# Fitting a nanobody to a Leptospira STAS domain

The surface this nanobody covers has two parts: strands at the start of the target chain and a neighboring helical stretch. Strands can offer backbone hydrogen bonds, while a helix mostly presents side chains to pack against. The target is a STAS domain-containing protein from Leptospira.

Target sequence: MEISKEDYSVETEKNRGRIKISGTLRLLNVDEYDPIISAIETVLDNSGRGKAVIDIKNLDFLNSAGIASLSRFVAVYDKKNFRNVEIKGNKNRYWQIAFLENVKKLRSEIQTSLE

Starting nanobody (VHH, 126 residues): EVQLLESGGGEVQPGGSLRLSCAASGFTFSSYQMSWYRQAPGKQREWVSTILGGGVRVYAESVKGRFTISRDNAKNTLYLQMSSLRAEDTAVYYCAASPPSPRLQDVQNPDSVLYWGQGTLVTVKP

In silico complex, binder last:
């Protein structure tokens, strides 16, 4: 599955437990992130007991509304054990370092990696 | 009366291209999510692509990178540009209109469809 607009894309593979978010996300308000949040939720729900990977290595920018939307999702999502969820980030994007640190404060069991 | 009228189907060789159109009438086109579904002989109808009211486009894994959905709200018309066609793309293609939903589960669900077109046949031949 692919979600796309001019500046960003979201790609998922059915039965693979992976979602890749790429490009520049500057959506005006939190509600505009709902399709992206729904894609993440669907991947996590469908991964069952298997590993799920949220890959943001090619996400160049995420505005404050996007950070709030993703952080809220991480804080409230309860259908899967986060021990089997990994968020893969890019060590060269300082906003991702801070974002992943905050995600671990919300859910200490979630795995994070920087590459 | 709501009508969805597909056109542009036909026969094409593998690797070829086709453009499908769906002319809509009888409802406020710009307010609806518009989708393409397809059904091969003997198979269940499957979701292909949806364009949301805000212009966000969603594609099934089997067609991503090959198909492009678009809409022209001034002409009340939905389009599907198909390229790099394969034998497995052979099907009757249906235009569909659904109420807007923020959930992708609803976007891909044929039970959420309010209006169906009659279909147009696409055949990819060797």
């Amino acid at each position: 599955m692919e979600i796309s607009k001019e500046d960003y894309s979201v790609e998922t593979e059915k039965n693979r437990g992976r979602i890749k978010i790429s490009g520049t996300l500057r959506l005006l308000n939190v509600d505009e992130y709902d399709p992206i949040i729904s894609a993440i939720e669907t991947v996590l729900d469908n991964s069952g007991r298997g590993k799920a990977v949220i890959d943001i290595k090619n996400l160049d920018f995420l505005n404050s509304a996007g950070i709030a939307s993703l952080s809220r999702f991480v804080a409230v999502y309860d259908k899967k054990n986060f021990r089997n969820v990994e968020i893969k980030g890019n060590k060269n994007r300082y906003w991702q370092i801070a974002f992943l640190e905050n995600v671990k404060k919300l859910r200490s069991e979630i795995q994070t990696s920087l590459e | 009366e709501v009508q969805l009228l597909e056109s542009g189907g036909g026969e094409v060789q593998p690797g070829g291209s086709l453009r499908l159109s769906c002319a809509a009438s009888g409802f406020t086109f710009s307010s609806y999510q518009m989708s393409w579904y397809r059904q091969a002989p003997g198979k269940q109808r499957e979701w292909v692509s949806t364009i949301l009211g805000g212009g966000v486009r969603v594609y099934a894994e089997s067609v991503k990178g090959r198909f492009t959905i678009s809409r022209d709200n001034a002409k009340n018309t939905l389009y599907l540009q198909m390229s790099s066609l394969r034998a497995e793309d052979t099907a009757v293609y249906y235009c569909a209109a659904s109420p807007p939903s923020p959930r992708l589960q609803d976007v891909q669900n044929p039970d959420s469809v309010l209006y169906w077109g009659q279909g147009t046949l696409v055949t990819v031949k060797p």

All structures and outcomes here come from computational prediction, and none has been checked by experiment. Numbering runs sequentially along each chain and follows no antibody scheme.

## Y59T

Q: What happens when threonine replaces the binder's Y59 in CDR2?

A: The candidate scores far above the start and becomes the best design so far. Both residues form a backbone-to-backbone hydrogen bond with target E2, but only tyrosine also packs against it. That packing appears dispensable, and a smaller polar side chain may sit more comfortably here.

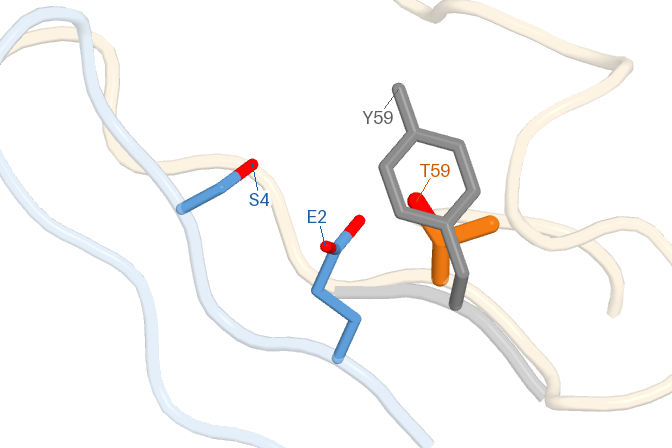
Y59T beside target E2 and S4, with the old side chain gray, the new one orange and target residues blue. Throughout, dashed lines are the polar contacts of just the one model drawn; the discussion ignores those that don't recur across predictions.

## L104I

Q: With T59 in place, how does isoleucine compare with leucine at binder position 104 in CDR3?

A: It scores above the best design so far and is kept. Like leucine, it lies against target I3, S38 and A39 and hydrogen-bonds to S38 through its backbone, though it gives up target M1.

Binder P102 trades packing on target D34 for a backbone hydrogen bond to S38, binder Q105 meets target T42, and binder E61 loses its hydrogen bond to target M1. Branching closer to the backbone may suit this largely nonpolar patch.

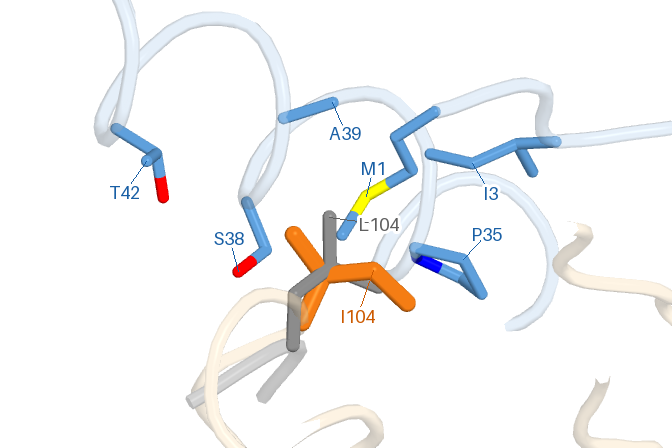
L104I among target M1, I3, P35, S38, A39 and T42.

## V58N

Q: What does asparagine do in place of the binder's V58 in CDR2?

A: This candidate scores far below the best design so far. Valine rests against target M1 and I3, whereas the variant cannot be placed reliably on the target. A polar amide is probably a poor partner for those two hydrophobic side chains.

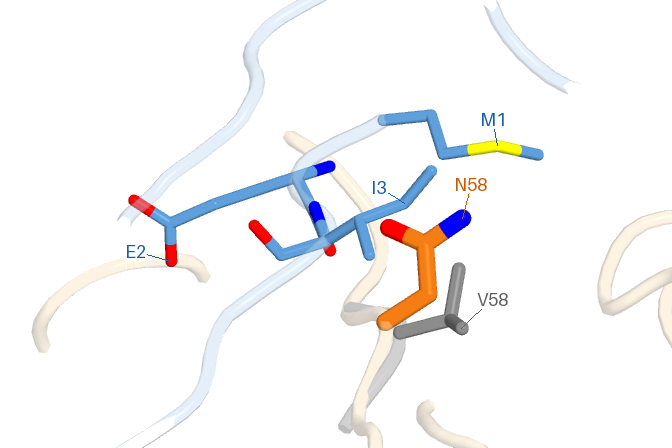
V58N overlaid on the earlier pose, near target M1, E2 and I3.

## L52D

Q: How does the binder fare with aspartate for L52 in CDR2?

A: It scores far below the best design so far. Leucine covers target P35, but aspartate finds no lasting partner, plausibly because a charge prefers water to a proline ring. Binder E61 and I104 gain contacts with target M1, while the binder's P102 bond to target S38 and its Q105 contact with target T42 disappear.

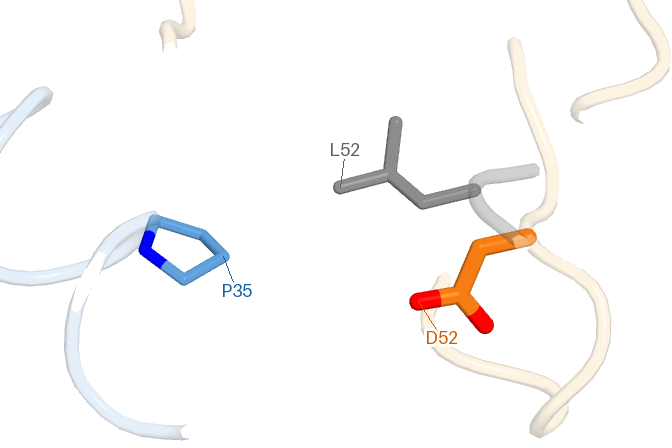
L52D next to target P35.

## I104N

Q: What follows when the binder's I104 becomes asparagine?

A: The score falls far below that of the best design so far. Where isoleucine packs against target I3, S38 and A39, asparagine only grazes S38. Binder P102 also loses its bond to S38, although binder E61 regains its bond to target M1. The two side chains are similar in size, so lost hydrophobic packing is the likely cause.

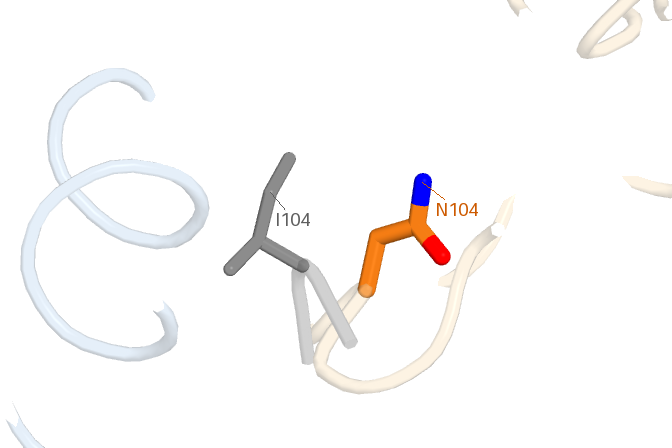
I104N, with the earlier binder superimposed on the new pose.

## G54Y, V56A, S101T and V107I

Q: What is the joint effect of G54Y and V56A in the binder's CDR2 and S101T and V107I in its CDR3?

A: Together they score above the best design so far, and all four are carried forward. Y54 keeps glycine's backbone hydrogen bond to target K5 and adds packing against target E32. A56 skims target S4, K5 and Y8, where valine also brushes I3 and P35. Positions 101 and 107 make no consistent contact before or after.

Elsewhere, binder W47 and E61 engage target M1, binder P102 returns to target D34 and drops its S38 bond, and binder Q105 leaves target T42. Because the replacements arrive together, none can take the credit alone.

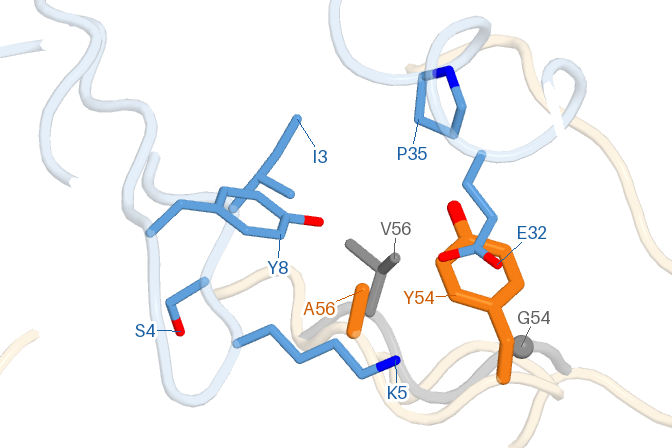
V56A and G54Y with target I3, S4, K5, Y8, E32 and P35.

## T59Y

Q: In this new background, what happens if binder position 59 returns to tyrosine?

A: The candidate scores far below the best design so far. The backbone hydrogen bond with target E2 persists, so the contacts do not explain the drop. Still, threonine outscores tyrosine in both backgrounds.

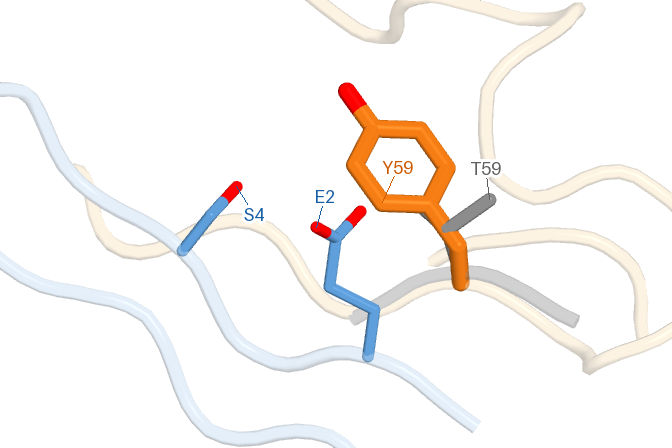
T59Y beside target E2 and S4.

## T59I

Q: How does isoleucine, branched like threonine but nonpolar, do at binder position 59?

A: It scores below the best design so far. I59 keeps the backbone bond with target E2 and adds packing there. Meanwhile target P35 loses binder L52 and P102 and gains binder I104. A hydrophobic group may be less welcome beside glutamate, and an added contact need not be a gain.

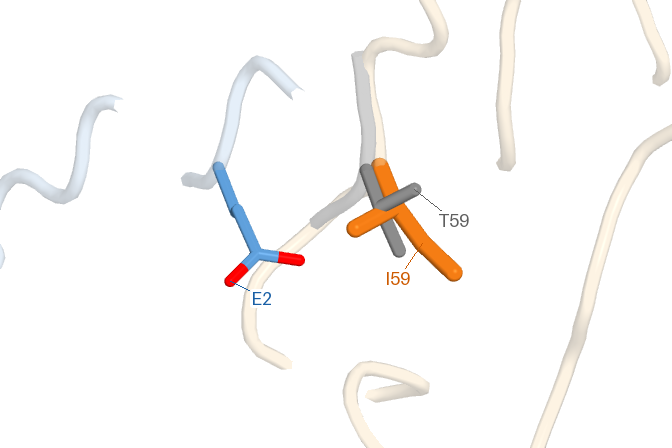
T59I next to target E2.

## A56D

Q: What comes of putting aspartate at the binder's A56?

A: The result is a score far below the best design so far. Alanine lightly touches target S4, K5 and Y8, and with aspartate the prediction settles on no dependable arrangement. Despite the nearby lysine, there may be too little room or water for a carboxylate.

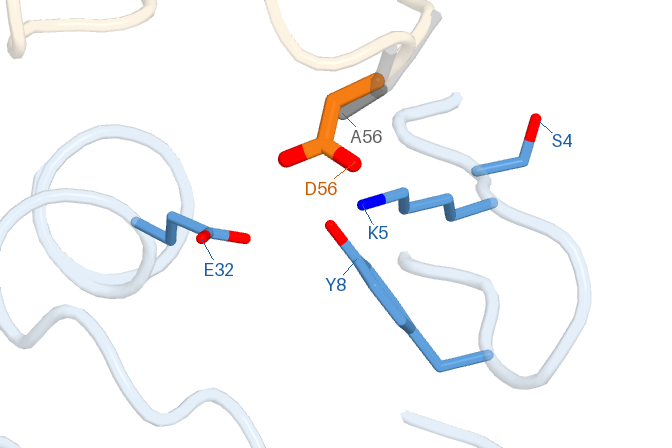
A56D overlaid on the earlier pose, near target S4, K5, Y8 and E32.

## V58K

Q: How does lysine compare with the binder's V58?

A: Lysine scores far below the best design so far. Valine's packing against target M1 and I3 gives way to an uncertain complex. Taken with asparagine, this suggests that the position needs a compact nonpolar side chain.

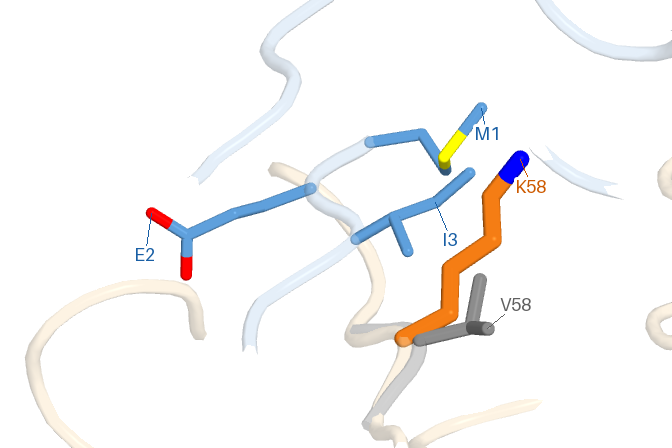
V58K superimposed on the earlier pose, beside target M1, E2 and I3.

## I104W

Q: What does tryptophan bring to binder position 104?

A: It puts the score far below that of the best design so far. Isoleucine now contacts target M1, I3, S38 and A39, while the tryptophan variant has no trustworthy placement. The double ring is probably too large for the space between strand and helix.

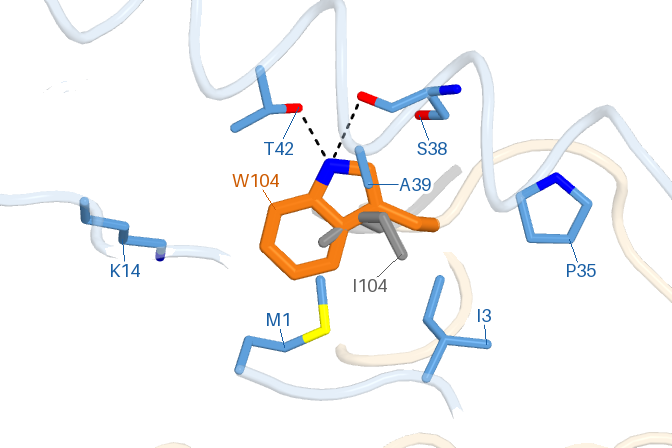
I104W with target M1, I3, K14, P35, S38, A39 and T42.

## L52R

Q: What happens with arginine in place of the binder's L52?

A: This replacement scores far below the best design so far. Leucine sits against target P35, and with arginine no clear binding arrangement emerges. Both charges fare badly here, which points to a need for nonpolar contact.

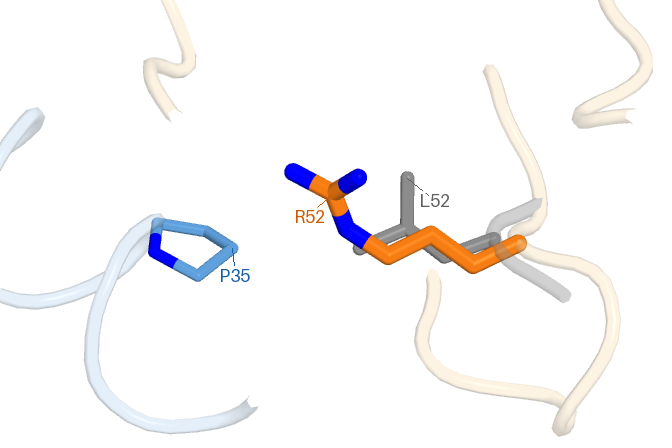
L52R overlaid on the earlier pose, next to target P35.

## G55Q

Q: How does the binder respond when G55 in CDR2 becomes glutamine?

A: It scores far below the best design so far. Glycine only brushes target S4 and K5, yet the variant cannot be positioned with confidence. The loop may depend on glycine's small size or its unusual backbone angles.

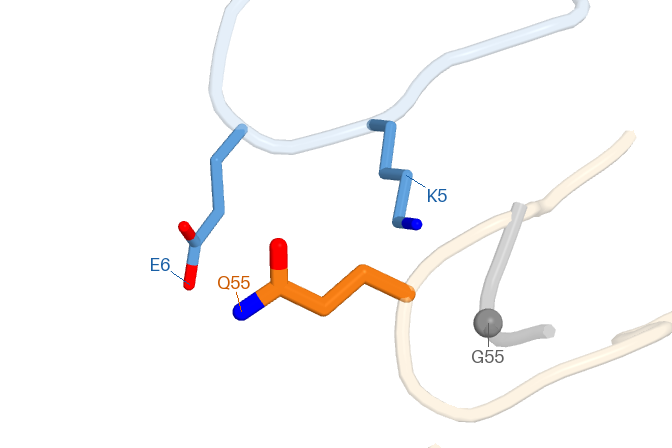
G55Q superimposed on the earlier pose, near target K5 and E6.

## R103N

Q: What is the effect of exchanging the binder's R103 in CDR3 for asparagine?

A: The candidate scores far below the best design so far, and its placement is uncertain. Arginine's faint contact with target S38 does not account for this. It may instead help shape the loop that presents binder P102 and I104.

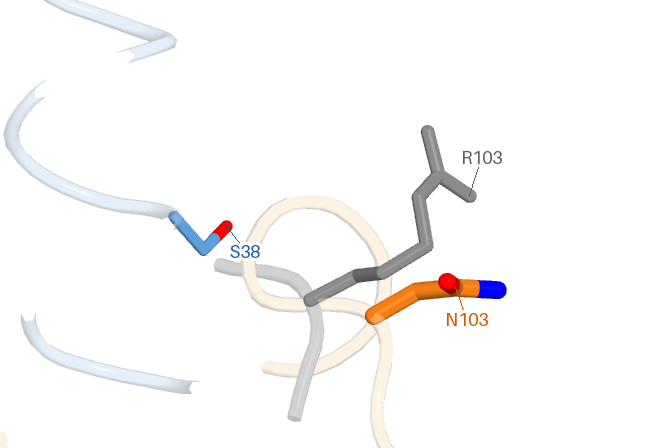
R103N overlaid on the earlier pose, beside target S38.

## R57T

Q: How does threonine fare at the binder's R57 in CDR2?

A: Its score lands far below that of the best design so far. R57 pairs backbone to backbone with target S4, and the variant yields no reliable complex. That bond needs no particular side chain, so any role for arginine is presumably indirect.

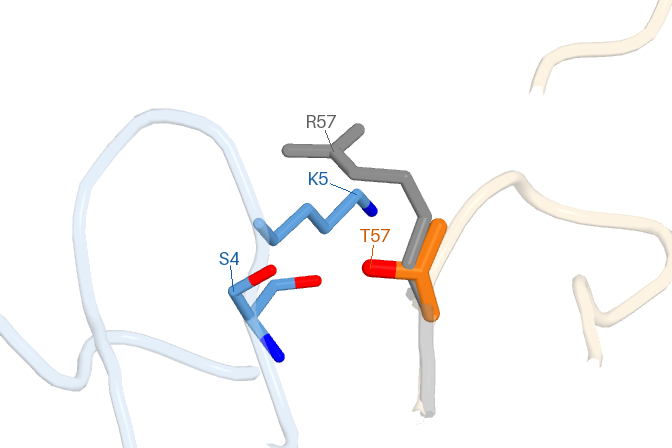
R57T superimposed on the earlier pose, near target S4 and K5.

## Y54T

Q: What happens when the binder's Y54 becomes threonine?

A: The candidate scores about level with the best design so far, and Y54 stays. Both residues hydrogen-bond through the backbone to target K5 and lean against target E32, so an aromatic ring seems unnecessary.

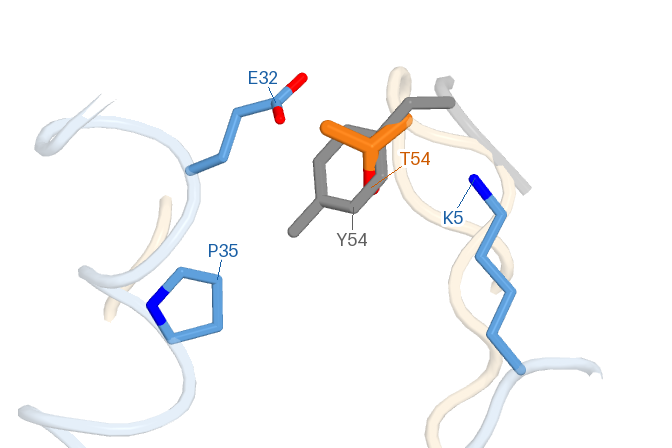
Y54T with target K5, E32 and P35.

## T59H

Q: How does histidine compare with the binder's T59?

A: It scores about the same as the best design so far, which keeps T59. The backbone bond with target E2 holds, while binder Y54 reaches target D31 and binder I104 loses target I3. Histidine, like threonine, is polar and smaller than tyrosine, which may be what matters here.

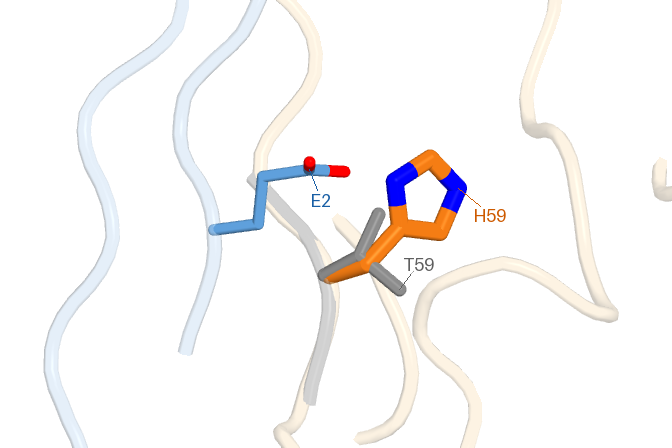
T59H next to target E2.

## The resulting design

The best design overall carries G54Y, V56A, Y59T, S101T, L104I and V107I. It scores far above the start, and its interface is predicted with confidence.

Final sequence: EVQLLESGGGEVQPGGSLRLSCAASGFTFSSYQMSWYRQAPGKQREWVSTILGYGARVTAESVKGRFTISRDNAKNTLYLQMSSLRAEDTAVYYCAASPPTPRIQDIQNPDSVLYWGQGTLVTVKP

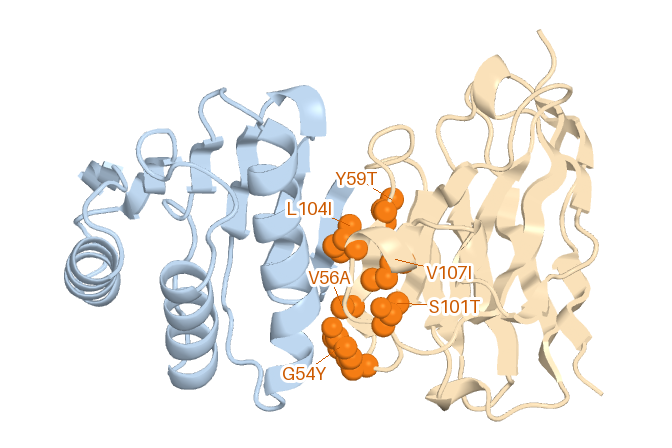
The whole final complex, with the target pale blue, the binder pale orange and side chains that differ from the start as orange spheres.

## What this target wants from a binder

The predictions favor a CDR2 that follows the target's first strand, with binder positions 54, 57 and 59 making backbone hydrogen bonds to target K5, S4 and E2. Position 59 does best with threonine or histidine, and 54 accepts tyrosine or threonine. The framework joins in: binder W47 and E61 contact target M1, and binder K64 forms a salt bridge with target E11, although E61 lies close to the like charge of target E13.

They also favor nonpolar side chains of fitting size: binder L52 on target P35, binder V58 on target M1 and I3, and binder I104 spanning target M1, I3, S38 and A39. Binder P102 adds packing on target D34 and P35.

For predicted binding, avoid charge at binder positions 52 and 58, aspartate at 56, asparagine at 58 or 104, tryptophan at 104, and tyrosine or isoleucine at 59. Keep the binder's G55, R57 and R103 as well, since even residues with light or backbone-only contacts can be costly to replace.